# Mutating a minibinder against a Rubrobacter anti-sigma factor antagonist

The site posed a problem of mixed chemistry: exposed hydrophobic side chains lay among acidic, basic and hydroxyl groups, so a binder had to cover the former without stranding the latter away from water. The target was an anti-sigma factor antagonist from Rubrobacter xylanophilus, possibly a single domain of it, and the binder was a helical protein of 90 residues. All structures were predicted, and every judgment of binding was computed from them rather than measured.

Target sequence: MGILKVREEPGEVVVVGCEPGTALDAANSGELRERAGELLGRSSNLVFDMGGVTFLDSSAIGALVGLMRAARESGGDVRLARVGRDVRTIFELTRLDSVFGIYPSVAEAVRSFTESPGR

Starting binder: DEIDLEEAIEYLRRLLKELESGDIDARKLSFEEKLDILTKIFRILREVRRRRGGDEEKAKEILRLIAEIIHLVFGEEGMRKFLARFYDRQ

This is the structural model for those sequences.
């Protein structure tokens, strides 16, 4: 039973999100690792919509970093939208906010690929 | 799902003691170790927020312990970031 919701946006961007109220952790973050090839096959320019995510643990953060690295190896990137307060704080303390592009909305994250195409 | 606040206090006290004694050298913590500490802290904070108006004495102790641990692991700048985000917009 999958927790990821995937949709395609104009400009060859794929948006990935979660069911509302999801705590993304070791019990369910494996889906992100398992589906990385599928997602990157659709596009190397990915937006992860964090709006449904209430919590992340270290396993989930590792999965996101892994996806980002794979996207960059394919010439794209993973950009984050709607990051909540707690996740933002964890990212700031660990400096992951300097590694990921973080945007207040999905639309802005999607548009960012037009202005700064993936690596 | 639900966290026992007394167990959270015991975990935080042990971690703080180990950091203060040097049994855990904060300067040598790996990225993954720092991340594990942070995610456990935020899981505990989530439970404290969930119990709003519950055991205020335990909540105060938890917050004090967390602030000290954040300061030891992430320094003054990290503490400032944590306090700005956590205490802003109650």

Each variant was built on and compared with the parent, meaning the best design at that point. All mutations were in the binder.

## Phe31Trp, Leu35Met, Phe42Ile and Phe82Leu

Three of these mutations altered contacts on the binder's second helix. Phe31 had rested on target Thr94 and Leu96, Leu35 on target Ser58 and Ile61, and Phe42 on target Asp86, Thr89 and Ile90. Phe82 had no stable contact.

When introduced together, the mutations severely impaired predicted binding. No reliable complex emerged, suggesting that shape mattered even when hydrophobic character was preserved.

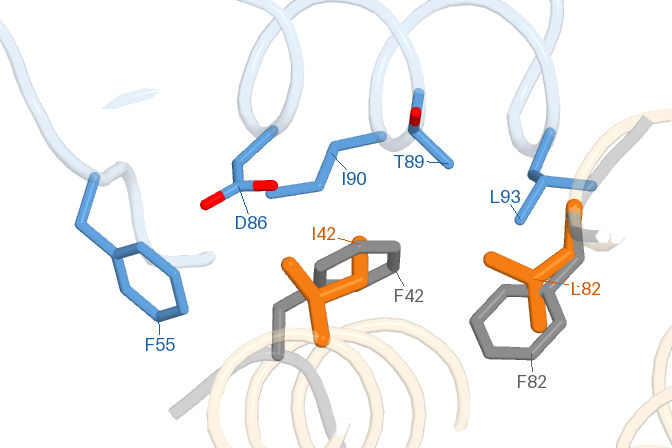
Phe42Ile and Phe82Leu with target Phe55, Asp86, Thr89, Ile90 and Leu93, showing old side chains in gray, new ones in orange and target residues in blue. The close-ups each come from a single predicted structure, whose polar contacts are dashed; the description keeps to bonds found in a majority of the models.

## Phe42Met, Arg85Val, Asp88Leu and Arg89Pro

Besides replacing Phe42, this variant removed binder Arg85, which lay on target Thr89 and paired with target Glu92, close to the like-charged target Arg88. Binder Arg89 had grazed target Arg85, and Asp88 had no steady partner.

After these mutations, the binder was predicted to bind more loosely. Met42 kept the phenylalanine's partners, while Val85 touched only target Arg85. The contacts did not single out a cause.

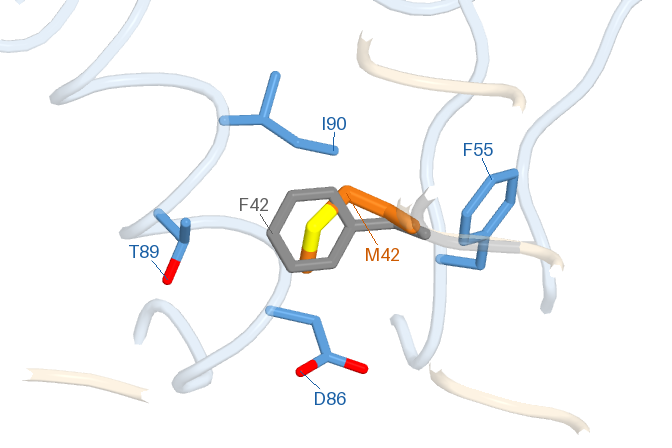
Phe42Met with target Phe55, Asp86, Thr89 and Ile90.

## Phe31Asp, Thr39Lys, Arg43Val and Asp88Glu

Binder Phe31 had covered target Thr94 and Leu96, Thr39 had met target Asp57, and Arg43 had lain against target Phe55. Asp88 was free.

The changes seemed to hurt in the model. Asp31, Lys39 and Val43 all lacked steady contacts, and a new backbone hydrogen bond between Glu88 and target Arg85 apparently could not compensate.

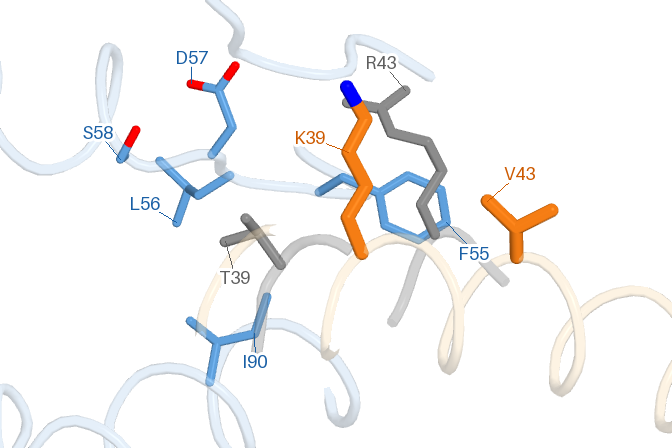
Thr39Lys and Arg43Val with target Phe55, Leu56, Asp57, Ser58 and Ile90.

## Arg46Tyr and Phe82Tyr

Binder Arg46 had hydrogen-bonded to target Thr54, whereas Phe82 had no lasting contact.

This variant was predicted to bind more tightly than the parent and replaced it. Tyr46 packed against target Thr54, Tyr82 brushed target Thr89, and binder Arg85 gained packing and a backbone hydrogen bond with target Arg85. A ring may have covered the threonine better than a flexible arginine, although either tyrosine could have contributed.

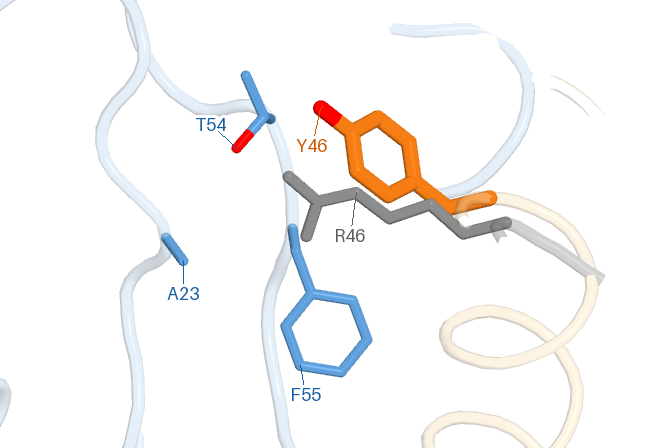
Arg46Tyr with target Ala23, Thr54 and Phe55.

## Asp1Asn and Asp36His

Binder Asp1 made no steady contact, and Asp36 only skimmed target Ser58 in this parent.

Per the model, the pair probably left recognition intact, and the parent was retained. His36 touched the serine just as lightly, suggesting that a negative charge was not essential there.

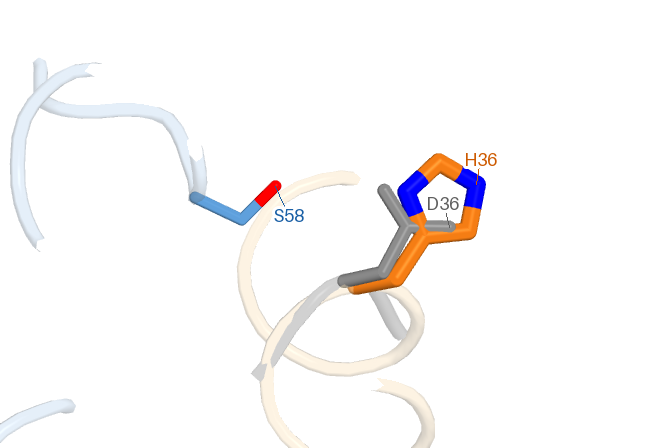
Asp36His with target Ser58.

## Gly78Asn and Arg85Met

Binder Gly78 had grazed target Leu93. Binder Arg85 had packed against target Arg85 and Thr89, with a backbone hydrogen bond to the former.

Predicted binding deteriorated. Met85 kept the packing but not the hydrogen bond. Asn78 settled on target Leu93 while binder Phe74 and Lys81 lost it, so a polar amide may have displaced better partners for that leucine.

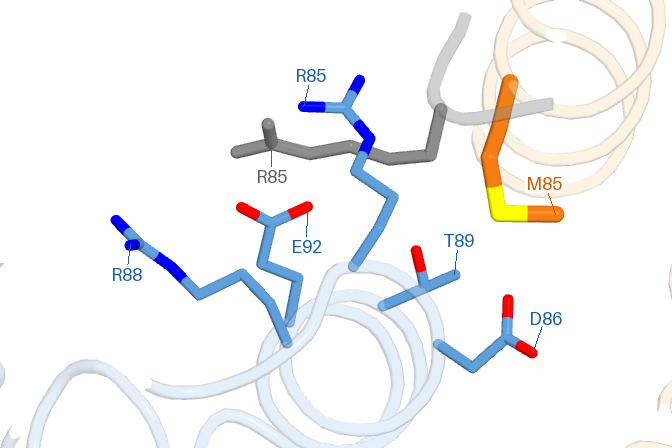
Arg85Met with target Arg85, Asp86, Arg88, Thr89 and Glu92.

## Leu38Val and Phe42Lys

Binder Leu38 had sat on target Ile90 and Leu93, one helical turn from Phe42, which shared the isoleucine.

When introduced together, these mutations greatly weakened predicted binding, leaving no dependable docking arrangement. Shortening one side chain and charging its neighbor plausibly spoiled the hydrophobic cover over target Ile90.

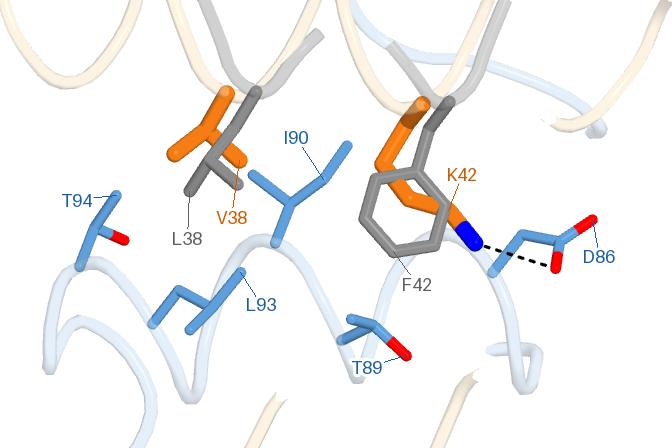
Phe42Lys and Leu38Val with target Asp86, Thr89, Ile90, Leu93 and Thr94.

## Lys17Ala and Phe86Tyr

Neither Lys17, in the binder's first helix, nor Phe86, in its fourth, had steadily touched the target.

After these mutations, the binder was expected to bind tighter, and it became the parent. Tyr86 packed against target Arg85 and Thr89 and hydrogen-bonded to target Asp86 and Thr89. Ala17 made no contact, so the added hydroxyl, well suited to this polar patch, was the likelier explanation.

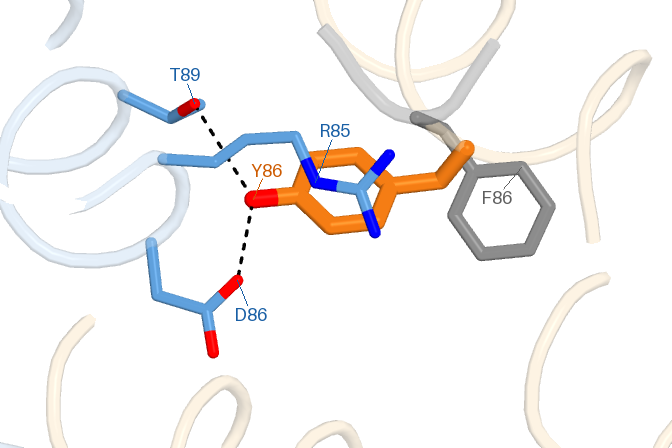
Phe86Tyr with target Arg85, Asp86 and Thr89.

## Asp36Glu and Leu38Phe

Both side chains were enlarged: binder Asp36 had brushed target Ser58, and Leu38 had fitted against target Ile90 and Leu93.

The changes seemed to hurt badly in the prediction, which could no longer place the binder with confidence. The ring may have been too bulky for the leucine's space.

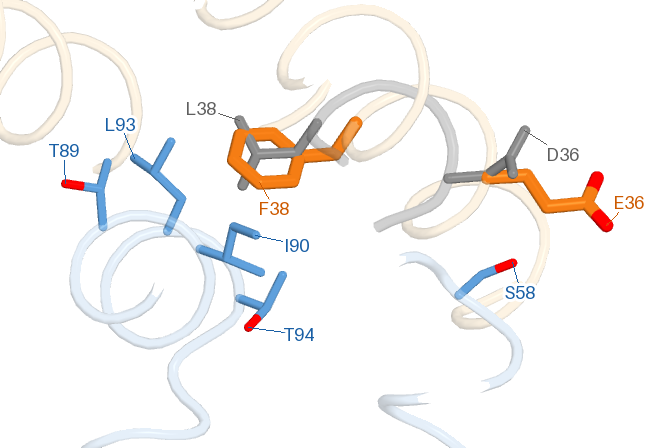
Leu38Phe and Asp36Glu with target Ser58, Thr89, Ile90, Leu93 and Thr94.

## Asp36Ile, Leu38Trp and Tyr46His

This variant changed the same two binder positions and also Tyr46, which had rested on target Thr54.

It was predicted to bind far less tightly than the parent, with no trustworthy complex. Crowding by tryptophan was plausible, but could not be separated from the other mutations.

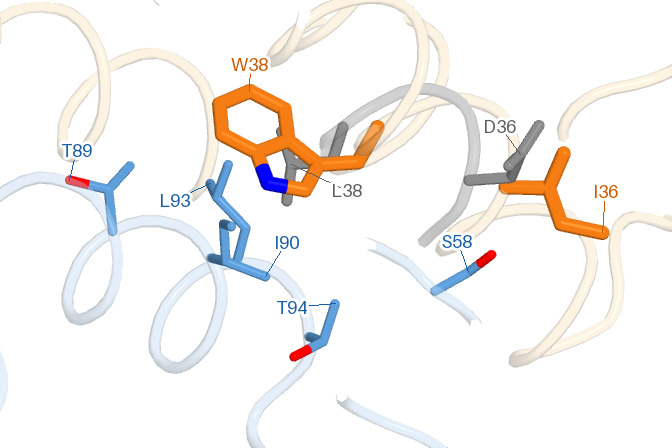
Leu38Trp and Asp36Ile with target Ser58, Thr89, Ile90, Leu93 and Thr94.

## Leu38Asn and Phe74Tyr

Binder Leu38 and Phe74 had both contacted target Leu93, with Leu38 also reaching target Ile90.

Per the model, recognition was probably much impaired. Tyr74 stayed on the leucine, but Asn38 kept only the isoleucine. Although binder Phe42 and Ile70 gained contact with target Leu93, placing polar groups against this greasy surface probably cost more.

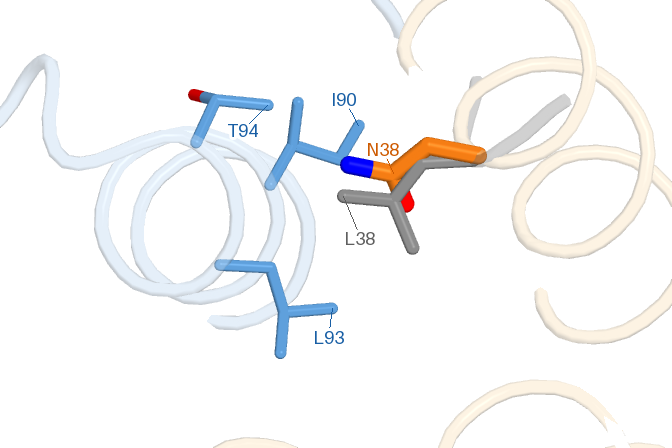
Leu38Asn with target Ile90, Leu93 and Thr94.

## Ala8Gly, Phe42Met and Glu68Arg

Of these binder residues, only Phe42 had steady partners, namely target Asp86, Thr89 and Ile90.

Predicted binding remained comparable, and the parent stayed. Met42 kept those partners and added target Phe55, while binder Arg85 lost its hydrogen bonds to target Arg85 and Thr89. Flexible, nonpolar methionine appeared to be an adequate substitute.

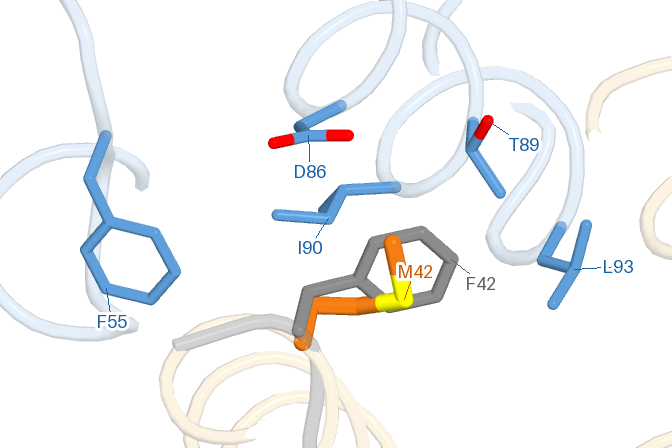
Phe42Met with target Phe55, Asp86, Thr89, Ile90 and Leu93.

## Asp36Thr and Leu38Phe

The residues replaced were again binder Asp36, beside target Ser58, and Leu38, on target Ile90 and Leu93.

When introduced together, the mutations sharply impaired predicted binding, and no convincing complex formed. Phe38 had now fared poorly with two different residues at position 36, strengthening the suspicion that the ring did not fit.

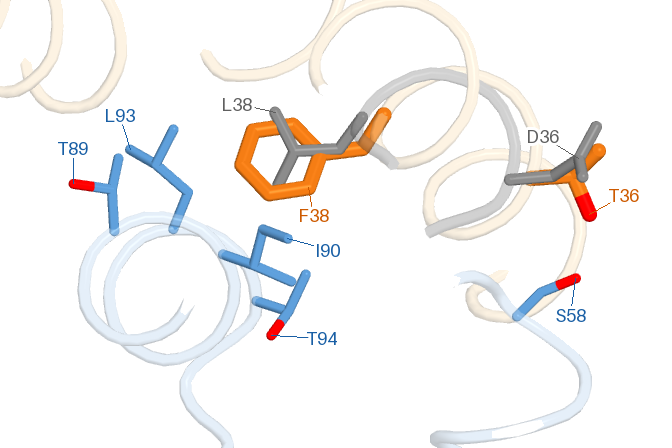
Leu38Phe and Asp36Thr with target Ser58, Thr89, Ile90, Leu93 and Thr94.

## Phe42His and Tyr46His

Binder Phe42 had covered target Asp86, Thr89 and Ile90, and Tyr46 had covered target Thr54.

After these mutations, the binder was predicted to bind much more loosely, and its placement was uncertain. Histidine, though aromatic, is smaller and more polar, and may have been a poor replacement at either position.

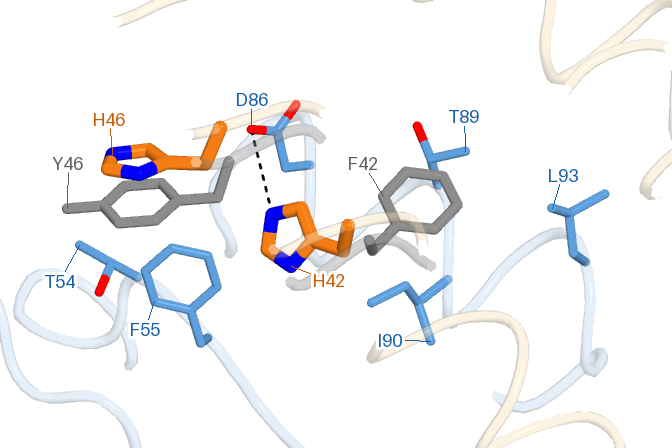
Phe42His and Tyr46His with target Thr54, Phe55, Asp86, Thr89, Ile90 and Leu93.

## Leu35Val and Arg49Gln

Binder Leu35 had lain against target Ser58 and Ile61. Arg49 had formed a salt bridge with target Asp86, close to the like-charged target Arg85.

The changes seemed to hurt considerably in the model. Val35 kept its partners and added target Asp57, but Gln49 merely grazed target Arg85. Binder Thr39 lost target Asp57, and Tyr86 lost its hydrogen bond to target Thr89. The missing ion pair, or a shift of the helix around the shorter valine, could have been responsible.

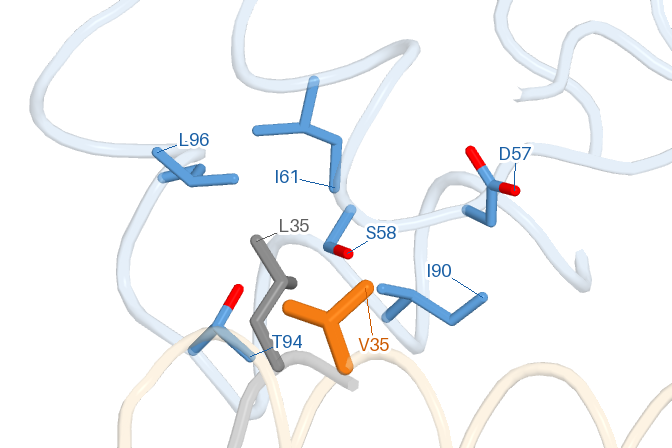
Leu35Val with target Asp57, Ser58, Ile61, Ile90, Thr94 and Leu96.

## Phe42Met, Gly78Ala, Arg85Val and Tyr87Leu

Binder Phe42 had its usual partners, Gly78 skimmed target Leu93, and Tyr87 had no steady contact. Binder Arg85 engaged target Arg85, Thr89 and Glu92.

This variant was predicted to bind more tightly than the parent and was carried forward. Met42 met target Phe55, Thr89 and Ile90, Val85 packed against target Arg85, and binder Phe74 moved from target Leu93 to Thr94. Ala78 still touched only lightly, but may have steadied its helix. Since Met42 and Val85 had also appeared together in a poorer variant, their value apparently depended on context.

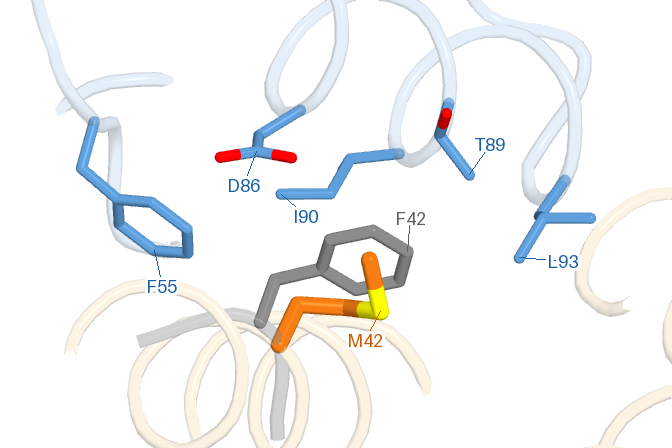
Phe42Met with target Phe55, Asp86, Thr89, Ile90 and Leu93.

## Glu6Asp, Arg27Glu and His71Lys

None of these binder residues had a lasting contact with the target.

Per the model, the mutations probably left recognition intact, and they were not kept. The replacements made no contacts either, consistent with some tolerance for charge changes outside the interface.

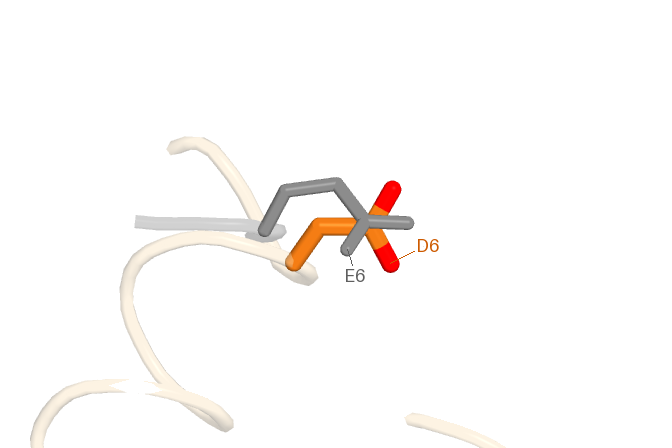
Glu6Asp, with no target residue near enough to draw.

## Leu5Glu, Arg49Glu and Arg89Pro

Binder Arg49 had paired with target Asp86 while lying near target Arg85. Binder Leu5 and Arg89 had no steady partners.

Predicted binding improved, making this the parent. Glu49 reversed the arrangement, pairing with target Arg85 while lying near target Asp86. Binder Arg43 gained a salt bridge to target Asp25 and Tyr46 a hydrogen bond to target Thr54, though Met42 lost target Thr89. The charge reversal may have suited the site better, but it was not tested alone.

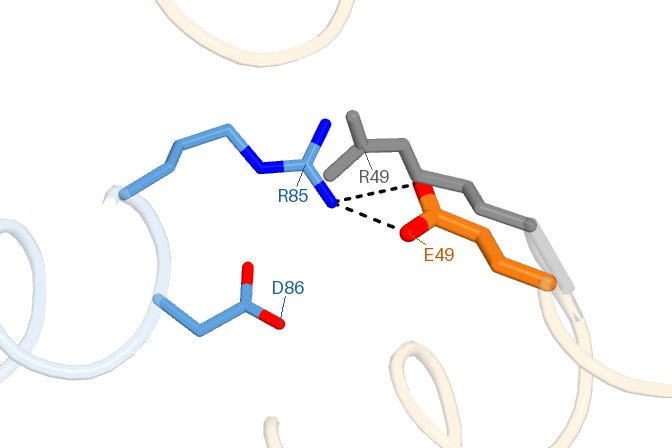
Arg49Glu with target Arg85 and Asp86.

## Ile3Phe, Ile70Val and Ala84Arg

Binder Ile70 had packed against target Leu93, while Ile3 and Ala84 had no stable contacts.

When introduced together, the mutations impaired predicted binding and were discarded. Val70 still reached the leucine, but binder Arg43 lost its salt bridge to target Asp25. The contacts did not reveal which mutation caused that loss.

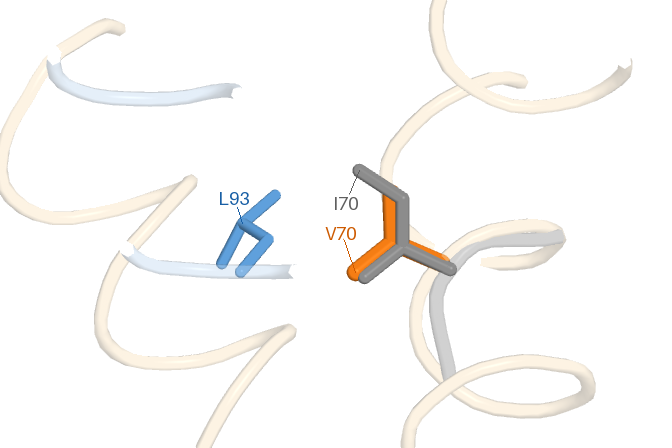
Ile70Val with target Leu93.

## The resulting binder

The best design was the variant that introduced Leu5Glu, Arg49Glu and Arg89Pro. It also inherited Lys17Ala, Phe42Met, Arg46Tyr, Gly78Ala, Phe82Tyr, Arg85Val, Phe86Tyr and Tyr87Leu. Its interface was confidently modelled, and its predicted binding was far better than at the start.

Final binder: DEIDEEEAIEYLRRLLAELESGDIDARKLSFEEKLDILTKIMRILYEVERRRGGDEEKAKEILRLIAEIIHLVFGEEAMRKYLAVYLDPQ

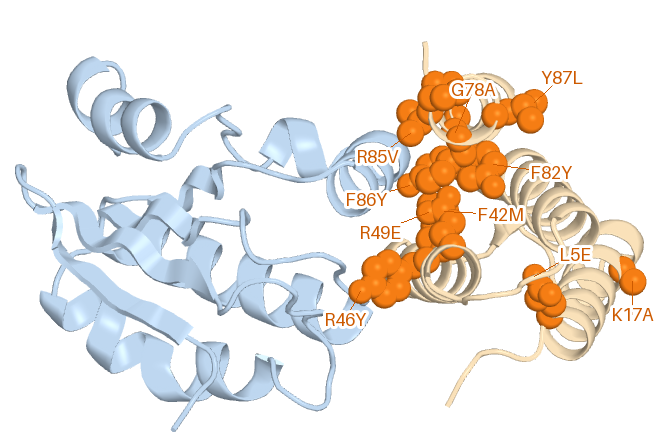
The final complex, with the target in pale blue, the binder in pale orange and side chains differing from the start as orange spheres.

## What the target wanted

The predictions favored a hydrophobic stripe along the binder's second helix: Phe31 on target Thr94 and Leu96, Leu35 on target Ser58 and Ile61, Leu38 on target Ile90 and Leu93, and methionine or phenylalanine at position 42 over target Ile90. Binder Ile70 and Phe74 extended this cover over target Leu93 and Thr94.

Around the stripe, the predictions favored side chains able to both pack and make polar contacts: binder Tyr46 at target Thr54, Tyr86 at target Arg85, Asp86 and Thr89, and Arg43 at target Phe55 and Asp25. A charge at binder position 49, glutamate in the best design, complemented one half of the target's Arg85 and Asp86 pair.

The predictions argued most strongly against replacing binder Leu38, since every variant with a smaller, larger or polar residue there fared far worse. They also disfavored variants with lysine, histidine or isoleucine at binder position 42, histidine at 46, or replacements at 31 or 35. Because mutations always came in groups, these preferences remained inferences.